# A minibinder for a Linum ATP-dependent DNA helicase

The target is an ATP-dependent DNA helicase from Linum, or possibly one domain of it.

Target sequence: MSTYLVERAILAPHNDTVAAINNYVLGLFPGEEVSYFSSDSLEIDAKNQHVEEGDYTVEFLNSLKIGNFPKHELKLKLGCPVILLRNLDQSTGLCNGTRMIVKRLGKWFVEVQILTGTHVGDTVFLPRLSLSVHYKSLNSTLVRRQYPIALSYAMTINKSQGQTLNHVGICLQRQVFSHGQLYVAMSRVTSERGLKILCCDSQGKPVKTMQNIVFTEIFE

Starting binder sequence: MELLLEVDVSNVDSEEARVVDGDLIYQFHRKDGTSIIVTLPAGRTFAIKRGDVWRFYRYDPSLN

Computed backbone of the complex, before any changes:
């Protein structure tokens, strides 16, 4: 159902909430779950006088939660939506934020199909890439060999900028949204009928009671 | 973005990839029973299929 997933997303204010929702929704869908583990190392700057190679473990690096960076354990299923986390090639539509759907889960590659932009339908074969991010606590560069994607059943409101969605669920765990975040979320929806507001527990599960929050001034 | 090579897959039945000693090896199985082998450094490339052509590109982290 690639058309269904292209037009829909759950928006949430915080990365922890997004992660919980993505994990929960993935568990609801049928099919075998495949886990892809990263290989992590730290590149220590010679000028970083108080950090040595023995000051960290691989388990510590694996545990790091870093925005816009793939997880150590990436869990996927066939047909799940993913979002690209790095600019690979703008001329072919492979930009940070490009939405894609998983078509094949190989041992050494993930085959995806582009869902957004000017190259919808193109097939991409992604192996693990050596991805880097600066880690401030150690003033060092984390290098993670992983697929440059994340589940995108849910995304943060800020990450949704530039996306157009027909149907948006807004997950309010503790109703911690700024007016700016709500405005961005509302601007992604083509009509009020495409907007649903959800309440989720701390594990990303929807609660049975739906909170009906009306933001009529935004639609006026 | 650096294009490294192209492979015509019009006569290819299947493809697979594996990592051996730091190399990413793609094998394309042609309909006539022969194979095309592409070997690239692991962690530094990706591929795009459009129509009957696979194109292999170098990943350039400076784009981020």
């Amino acid at each position: 159902m690639s058309t269904y997933l292209v037009e829909r997303a759950i928006l949430a204010p915080h990365n922890d909430t997004v992660a919980a929702i993505n994990n929960y929704v993935l568990g609801l869908f049928p099919g075998e779950e495949v886990s892809y583990f990263s290989s992590d190392s730290l590149e220590i700057d010679a000028k970083n006088q108080h950090v040595e190679e023995g000051d960290y473990t691989v388990e510590f690096l694996n545990s790091l939660k870093i925005g816009n960076f793939p997880k150590h354990e990436l869990k996927l299923k066939l047909g799940c939506p993913v979002i690209l986390l790095r600019n690979l090639d703008q001329s072919t539509g492979l930009c940070n934020g490009t939405r894609m759907i998983v078509k094949r889960l190989g041992k050494w590659f993930v085959e995806v199909q582009i869902l957004t932009g000017t190259h919808v339908g193109d097939t991409v074969f992604l192996p693990r890439l050596s991805l880097s991010v600066h880690y401030k606590s150690l003033n060092s560069t984390l290098v993670r060999r992983q697929y440059p994607i994340a589940l995108s059943y849910a995304m943060t409101i800020n990450k949704s900028q530039g996306q157009t969605l027909n149907h948006v669920g807004i997950c309010l765990q503790r109703q911690v949204f700024s007016h700016g975040q709500l405005y961005v979320a509302m601007s992604r929806v083509t009509s009020e009928r495409g907007l649903k507001i959800l309440c989720c527990d701390s594990q990303g599960k929807p609660v049975k009671t739906m909170q009906n929050i009306v933001f009529t001034e935004i639609f006026e | 973005m650096e294009l490294l090579l192209e492979v015509d897959v019009s006569n290819v039945d299947s493809e697979e990839a594996r990592v051996v000693d730091g190399d990413l090896i793609y094998q394309f199985h042609r309909k006539d029973g022969t194979s095309i082998i592409v070997t690239l450094p692991a962690g530094r490339t990706f591929a795009i299929k459009r129509g009957d052509v696979w194109r292999f590109y170098r990943y350039d982290p400076s784009l981020n």

All structures and binding outcomes here are computational predictions, and none comes from a laboratory measurement.

## The strand pairing at target Thr123 and Phe125

The first mutant combines p.Lys49Glu and p.Asn64Phe, and predicted binding is far weaker than for the starting design. Binder Lys49, in strand 5, originally forms a main-chain hydrogen bond with target Thr123 and rests against target Phe125. The binder's C-terminal Asn64 meets target Arg86 and Asn87. The mutant cannot be placed reliably on the target, and the effects of the charge reversal and the bulky terminal ring cannot be separated.

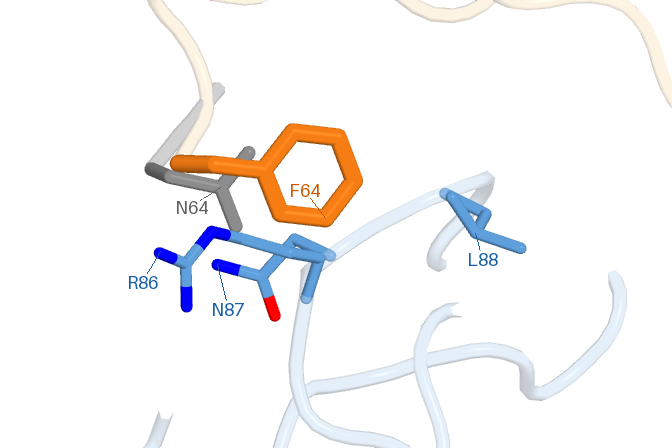
Binder p.Asn64Phe, overlaid on the starting pose near target Arg86, Asn87 and Leu88, with the old side chain gray, the new one orange and target residues blue. The close-ups each come from a single predicted structure, whose polar contacts are dashed; only those that persist from model to model count as bonds in the text.

With p.Arg44Pro and p.Ala47Gly, predicted affinity falls sharply. In the starting binder, loop residue Arg44 only grazes target Leu129, while Ala47 in strand 5 pairs its backbone with that of target Phe125. Proline restricts a backbone and glycine loosens it, so either could disturb this segment, but no dependable bound arrangement emerges to show how.

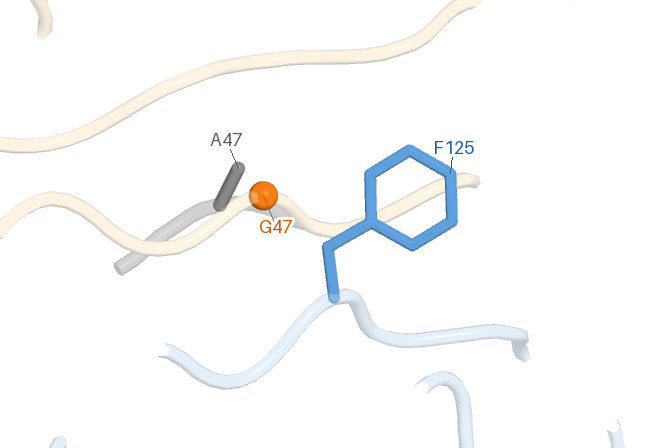
Binder p.Ala47Gly beside target Phe125.

On its own, p.Ala47Gly also ranks far worse, and the binder's position is again uncertain. This change is therefore enough to cause a large loss without the proline. Glycine can make the same backbone hydrogen bonds as alanine, which suggests that the methyl group helps hold strand 5 in shape in this sequence.

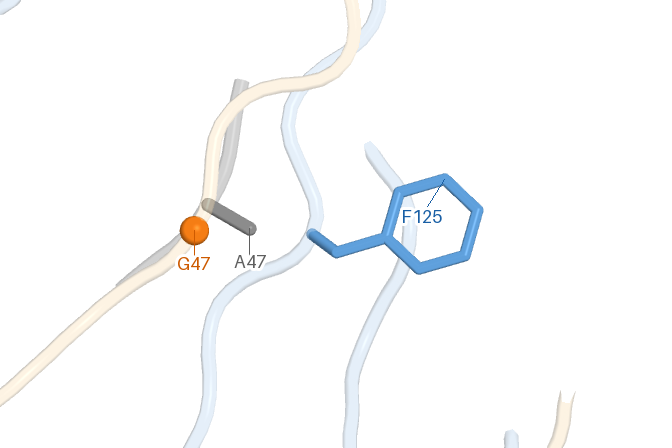
The single change p.Ala47Gly, with target Phe125.

Pairing p.Ser35Arg with p.Ala47Gly sends computed binding far down as well. Binder Ser35, in strand 4, has no lasting contact with the target, and the modelled complex is too uncertain to assign one to the arginine or the glycine. The added positive charge does not make up for the glycine, and the starting design remains the current lead.

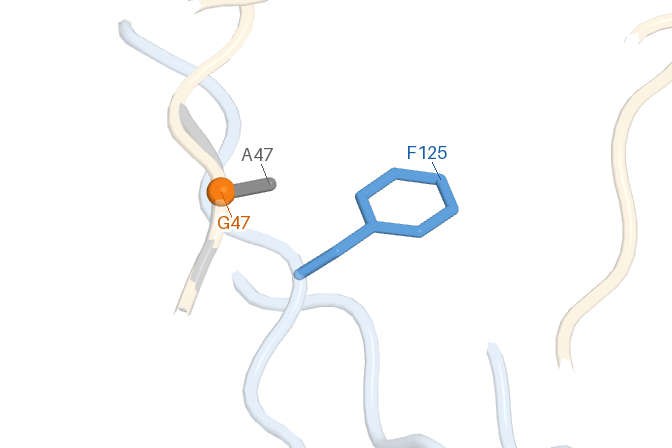
Target Phe125 and the binder change p.Ala47Gly.

## Around target Leu88 and Trp108

The mutant carrying p.Met1Gln and p.Thr45Ser ranks better and becomes the current lead. At the binder's N terminus, Met1 lies against target Asp89, whereas the more polar Gln1 lies against target Leu88. In strand 5, Ser45 brushes target Pro127 and Leu129 just as threonine does. The binder's tail loses its hydrogen bonds to target Asn87 and its contact with target Arg86, so the contacts offer no clear reason for the gain.

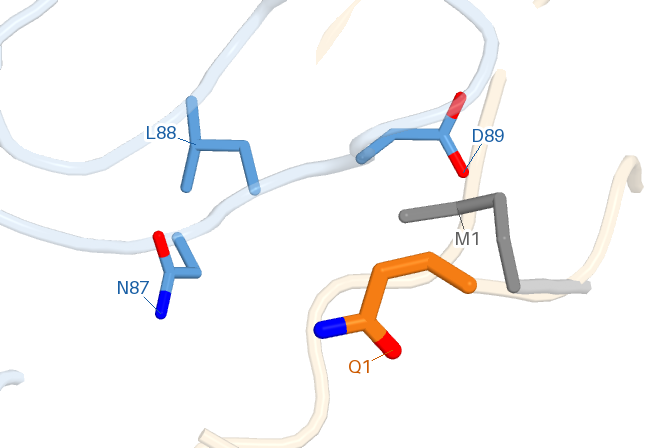
Binder p.Met1Gln near target Asn87, Leu88 and Asp89.

Predicted affinity is lower with p.Arg18Tyr. Both side chains at this strand 2 position make only glancing contact with target Trp108, so the new ring gains no substantial aromatic packing. Removing the positive charge may matter, but the contacts leave the loss unexplained.

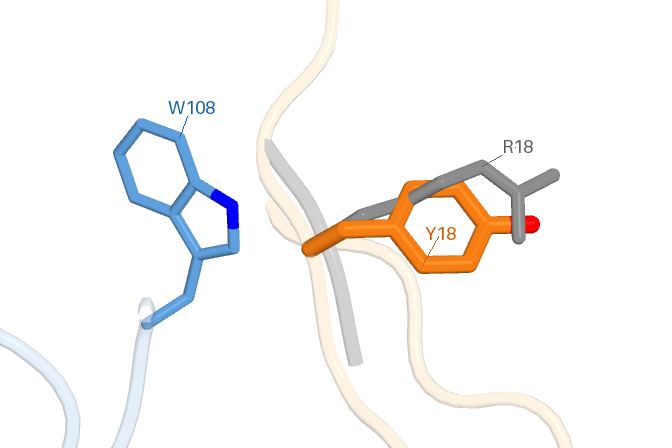
Binder p.Arg18Tyr beside target Trp108.

The reversion p.Gln1Met leaves predicted binding about the same. Binder residue 1 moves from target Leu88 back to target Asp89 with little consequence. Because this mutant keeps Ser45, the earlier gain probably owes more to p.Thr45Ser than to the glutamine. The current lead retains both Gln1 and Ser45.

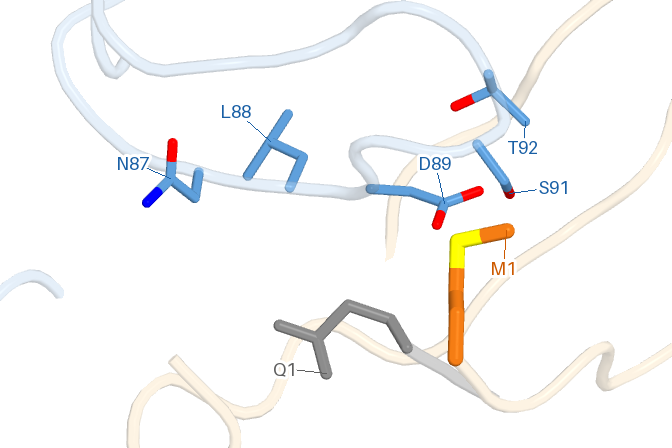
Binder p.Gln1Met with target Asn87, Leu88, Asp89, Ser91 and Thr92.

## The paired strand and its hydrophobic flank

Together, p.Ala47Gly and p.Lys49Tyr make predicted binding weaker. Both positions keep their backbone hydrogen bonds, to target Phe125 and Thr123 respectively, and the tyrosine also leans on Thr123. Binder Gln1 gains contacts with target Leu88 and Asp89, and binder Ala17 with target Phe109, while binder Tyr59 loses target Leu131. The glycine is a plausible cause of the decline, though this mutant does not isolate it.

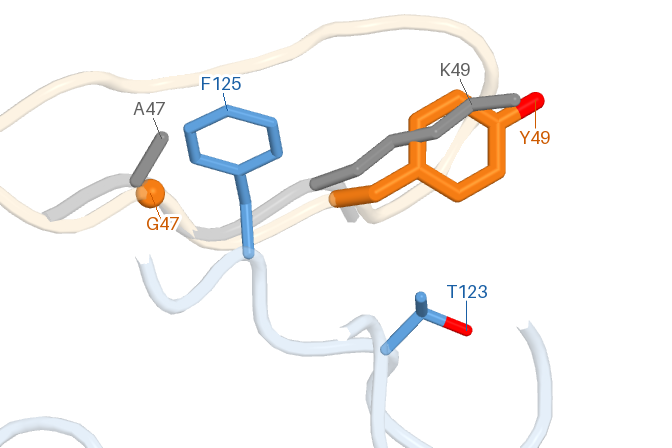
Binder p.Ala47Gly and p.Lys49Tyr opposite target Thr123 and Phe125.

A set of conservative changes, p.Gln1Asn, p.Ile48Leu and p.Tyr59Phe, ranks worse. Binder Asn1 forms a hydrogen bond to the backbone of target Leu88. Leu48 in strand 5 still meets target Thr92, Leu94 and Val124, and binder loop residue Phe59 still covers target Leu88, Leu129 and Leu131. However, binder Phe46 parts from target Leu94. The hydrophobic surfaces may fit less closely, but no single change can be blamed.

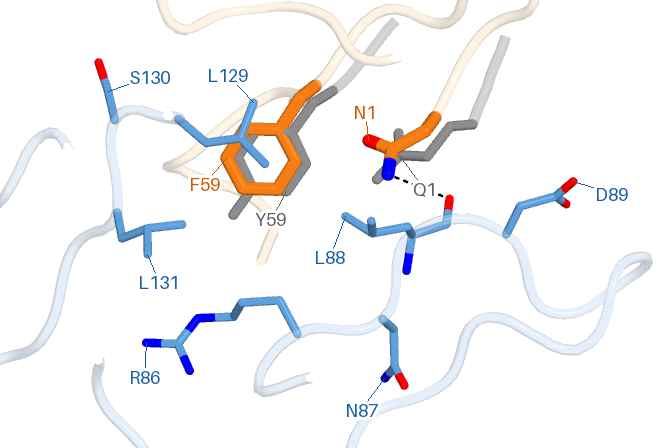
Binder p.Tyr59Phe and p.Gln1Asn with target Arg86 to Asp89 and Leu129 to Leu131.

## From target Phe125 to Leu131

Predicted affinity rises with p.Arg44Tyr, which is carried into the current lead. Where arginine merely skims target Leu129, tyrosine settles against target Ser130. The backbone of nearby binder Ala42 also gains a hydrogen bond to target Arg145. A flat, neutral ring may seat this loop better than a flexible, positively charged chain, particularly near a target arginine.

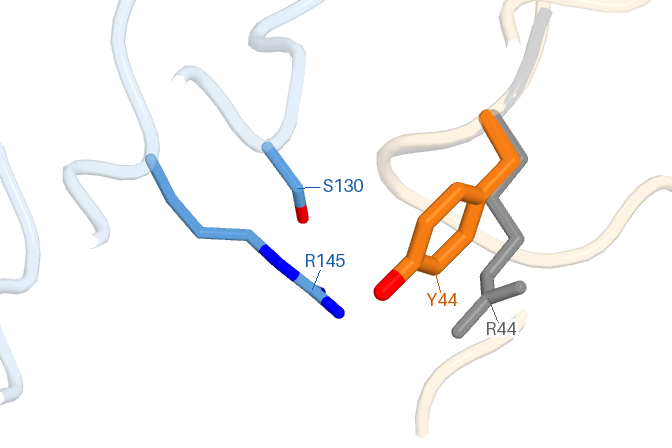
Binder p.Arg44Tyr with target Ser130 and Arg145.

In this new background, p.Ala47Gly alone makes predicted affinity far lower. The main-chain hydrogen bond to target Phe125 survives and binder Phe46 gains contact with target Pro127, but binder Lys49 no longer rests on Phe125. Keeping the strand pairing is evidently not enough. Greater flexibility or poorer coverage of the target's ring may account for the loss.

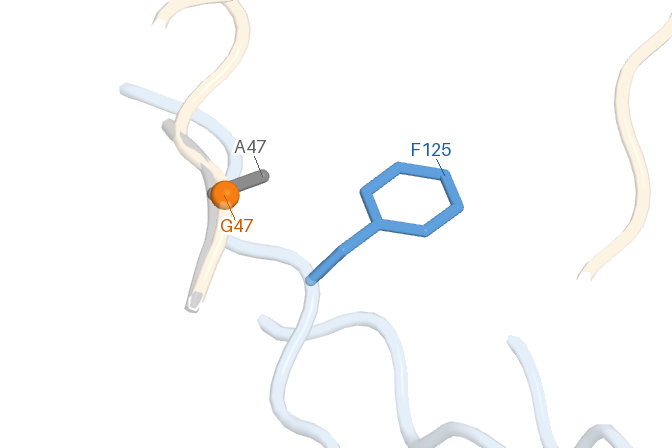
Binder p.Ala47Gly facing target Phe125.

Computed binding goes down steeply when p.Tyr26Gln accompanies p.Tyr59Val. Binder Tyr26, in strand 3, lightly touches target Phe125 and Pro127, whereas glutamine holds no persistent contact. At binder position 59, the small valine keeps target Leu129 but gives up Leu88 and Leu131. The mutant thus withdraws aromatic surface from separate nonpolar patches at once.

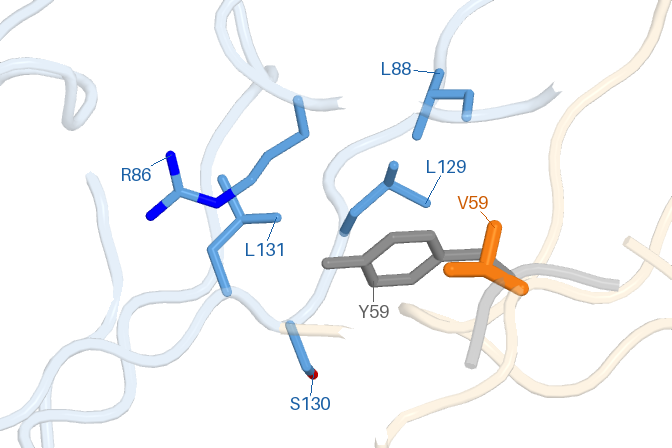
Binder p.Tyr59Val among target Arg86, Leu88, Leu129, Ser130 and Leu131.

By itself, p.Tyr59Val ranks about level with the current lead, which keeps its tyrosine. Valine here reaches target Leu88 and Leu129 and loses only Leu131, so a smaller hydrophobic group appears adequate. The preceding large loss therefore points to p.Tyr26Gln, acting either alone or together with the valine.

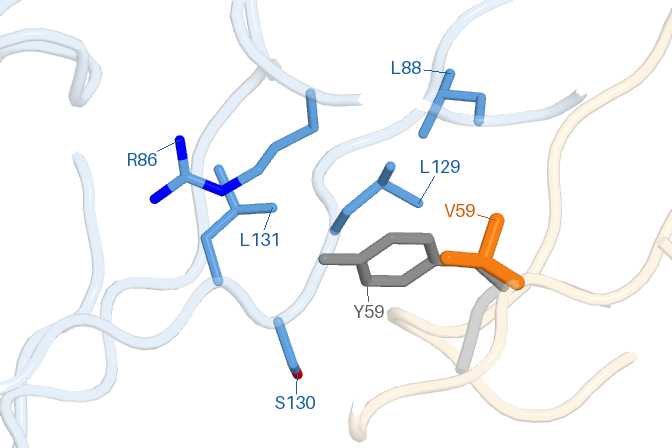
The single change p.Tyr59Val, with target Arg86, Leu88 and Leu129 to Leu131.

## The surface around target Arg104, Phe109 and Phe125

For the mutant with p.Ala17Lys, p.Ala42Leu and p.Pro61Lys, predicted binding is much weaker. Binder Ala17, in strand 2, sits against target Phe109. Lysine keeps that contact and reaches target Phe125, but brings its positive charge close to target Arg104. Binder Leu42 lacks the backbone hydrogen bond that alanine makes to target Arg145, and binder Phe46 loses target Leu94.

There are gains too, including a salt bridge from binder Lys61 to target Glu43, where proline only grazes target Ser130. Charge repulsion and a shifted loop may outweigh them, although the individual effects are unresolved.

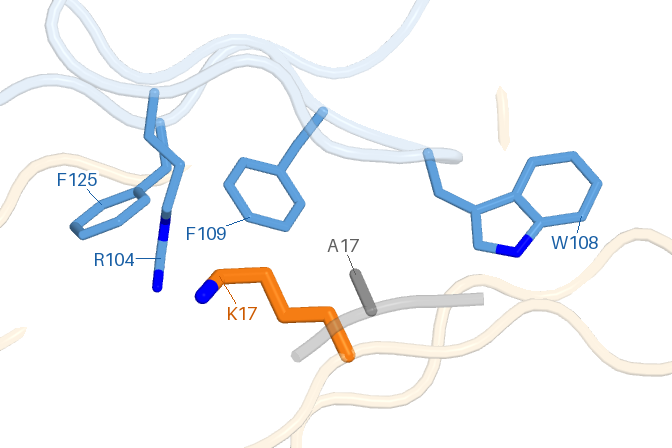
Binder p.Ala17Lys with target Arg104, Trp108, Phe109 and Phe125.

Computed binding goes up with p.Tyr26Lys, and this mutant becomes the current lead. Lysine lies against target Phe125, which tyrosine only brushes. Binder Ala17, Leu24 and Ala47 also close onto that residue as binder Lys49 leaves it. The slender hydrocarbon stretch of lysine may cover the ring while making room for its neighbours. This would also fit the earlier result with the shorter glutamine, which fails to stay in contact.

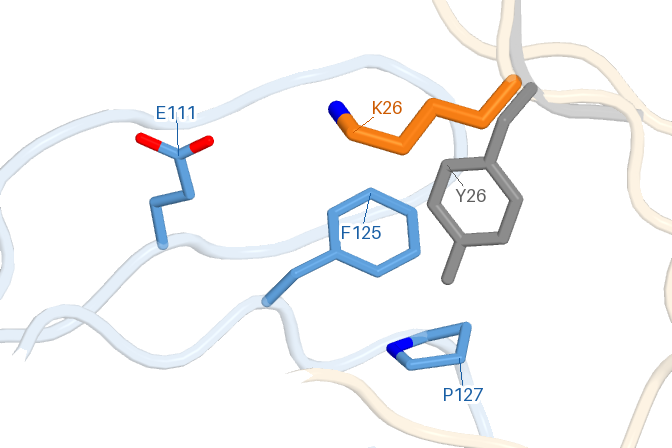
Binder p.Tyr26Lys with target Glu111, Phe125 and Pro127.

The combination of p.Glu16Asp, p.Asp23Lys and p.Ala47Gly gives higher predicted affinity, and all three changes enter the current lead. Asp16, in strand 2, comes just within reach of target Arg104 and Phe109, where glutamate has no stable contact. Binder position 23, in strand 3, makes no lasting contact with either side chain. Binder Glu15 trades its salt bridge with target Arg104 for a hydrogen bond through its own backbone.

Binder Gly47 keeps the hydrogen bond to target Phe125 but loses alanine's packing there. Meanwhile, binder Phe56 moves onto Phe125 and binder Lys49 onto target Thr123. With Lys26 and its neighbours now surrounding the ring, the alanine methyl may be dispensable. Glycine is tolerated in this setting, but nothing shows that it causes the gain.

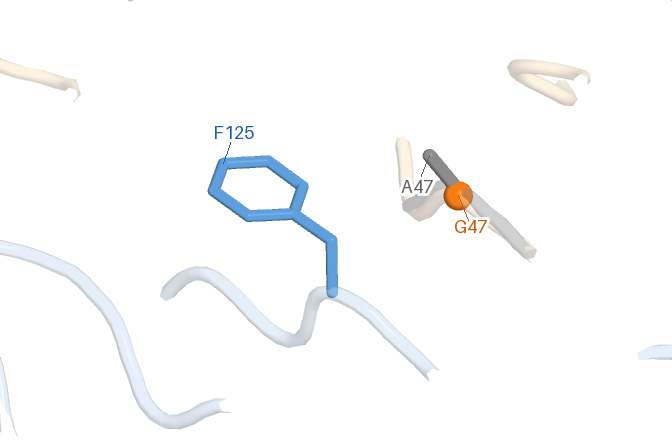
The change p.Ala47Gly next to target Phe125.

## The binder loop beside target Ser130

With p.Tyr44Thr, predicted affinity falls a long way. Threonine only skims target Leu129 and loses the tyrosine's contact with target Ser130. Binder Tyr59 also slips off target Leu131, while binder Arg50 gains packing against target His119. Arginine and threonine both fail to settle on Ser130 and both rank below tyrosine, which supports the inference that the broad ring helps seat this loop.

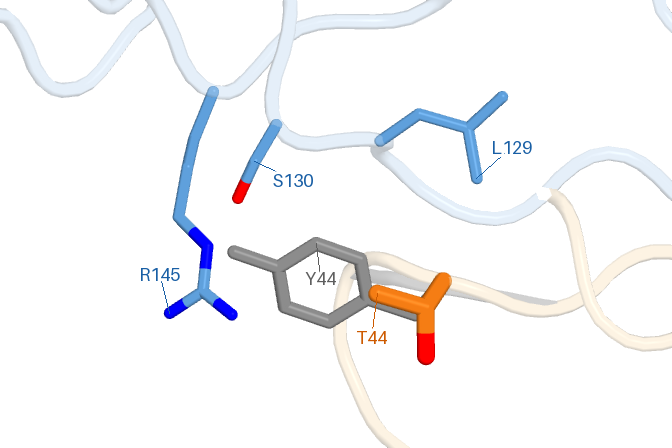
Binder p.Tyr44Thr with target Leu129, Ser130 and Arg145.

## The whole interface

The best design overall carries p.Met1Gln, p.Glu16Asp, p.Asp23Lys, p.Tyr26Lys, p.Arg44Tyr, p.Thr45Ser and p.Ala47Gly. It ranks far better than the starting design, and its interface is predicted with confidence.

Final binder sequence: QELLLEVDVSNVDSEDARVVDGKLIKQFHRKDGTSIIVTLPAGYSFGIKRGDVWRFYRYDPSLN

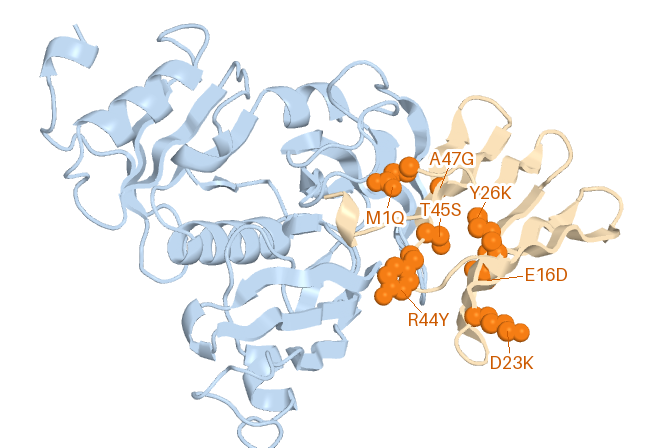
The final complex, with the target pale blue, the binder pale orange and side chains that differ from the start shown as orange spheres.

The predictions favor a binder that pairs its backbone with the target's, joining binder positions 43, 47 and 49 to target Ser130, Phe125 and Thr123. They also favor close nonpolar cover for target Phe125, supplied by binder Ala17, Leu24, Trp54, Phe56 and the long chain of Lys26. On the flank, hydrophobic binder residues Phe46, Ile48 and Tyr59 meet the target's leucine-rich surface, and binder Arg50 forms a salt bridge with target Asp122. Several of these contacts are modelled without being tested by substitution.

The clearest predicted preferences in the binder are lysine at 26 and tyrosine at 44, with indirect support for serine at 45. Position 1 accepts methionine or glutamine, and position 59 accepts valine as a lone change. The predictions disfavor threonine at 44, tyrosine at 18 and probably glutamine at 26, and more tentatively a positive charge at 17, near target Arg104. At position 47 they make alanine the safer choice, since glycine appears in an improved design only alongside other changes and with target Phe125 well covered by other side chains.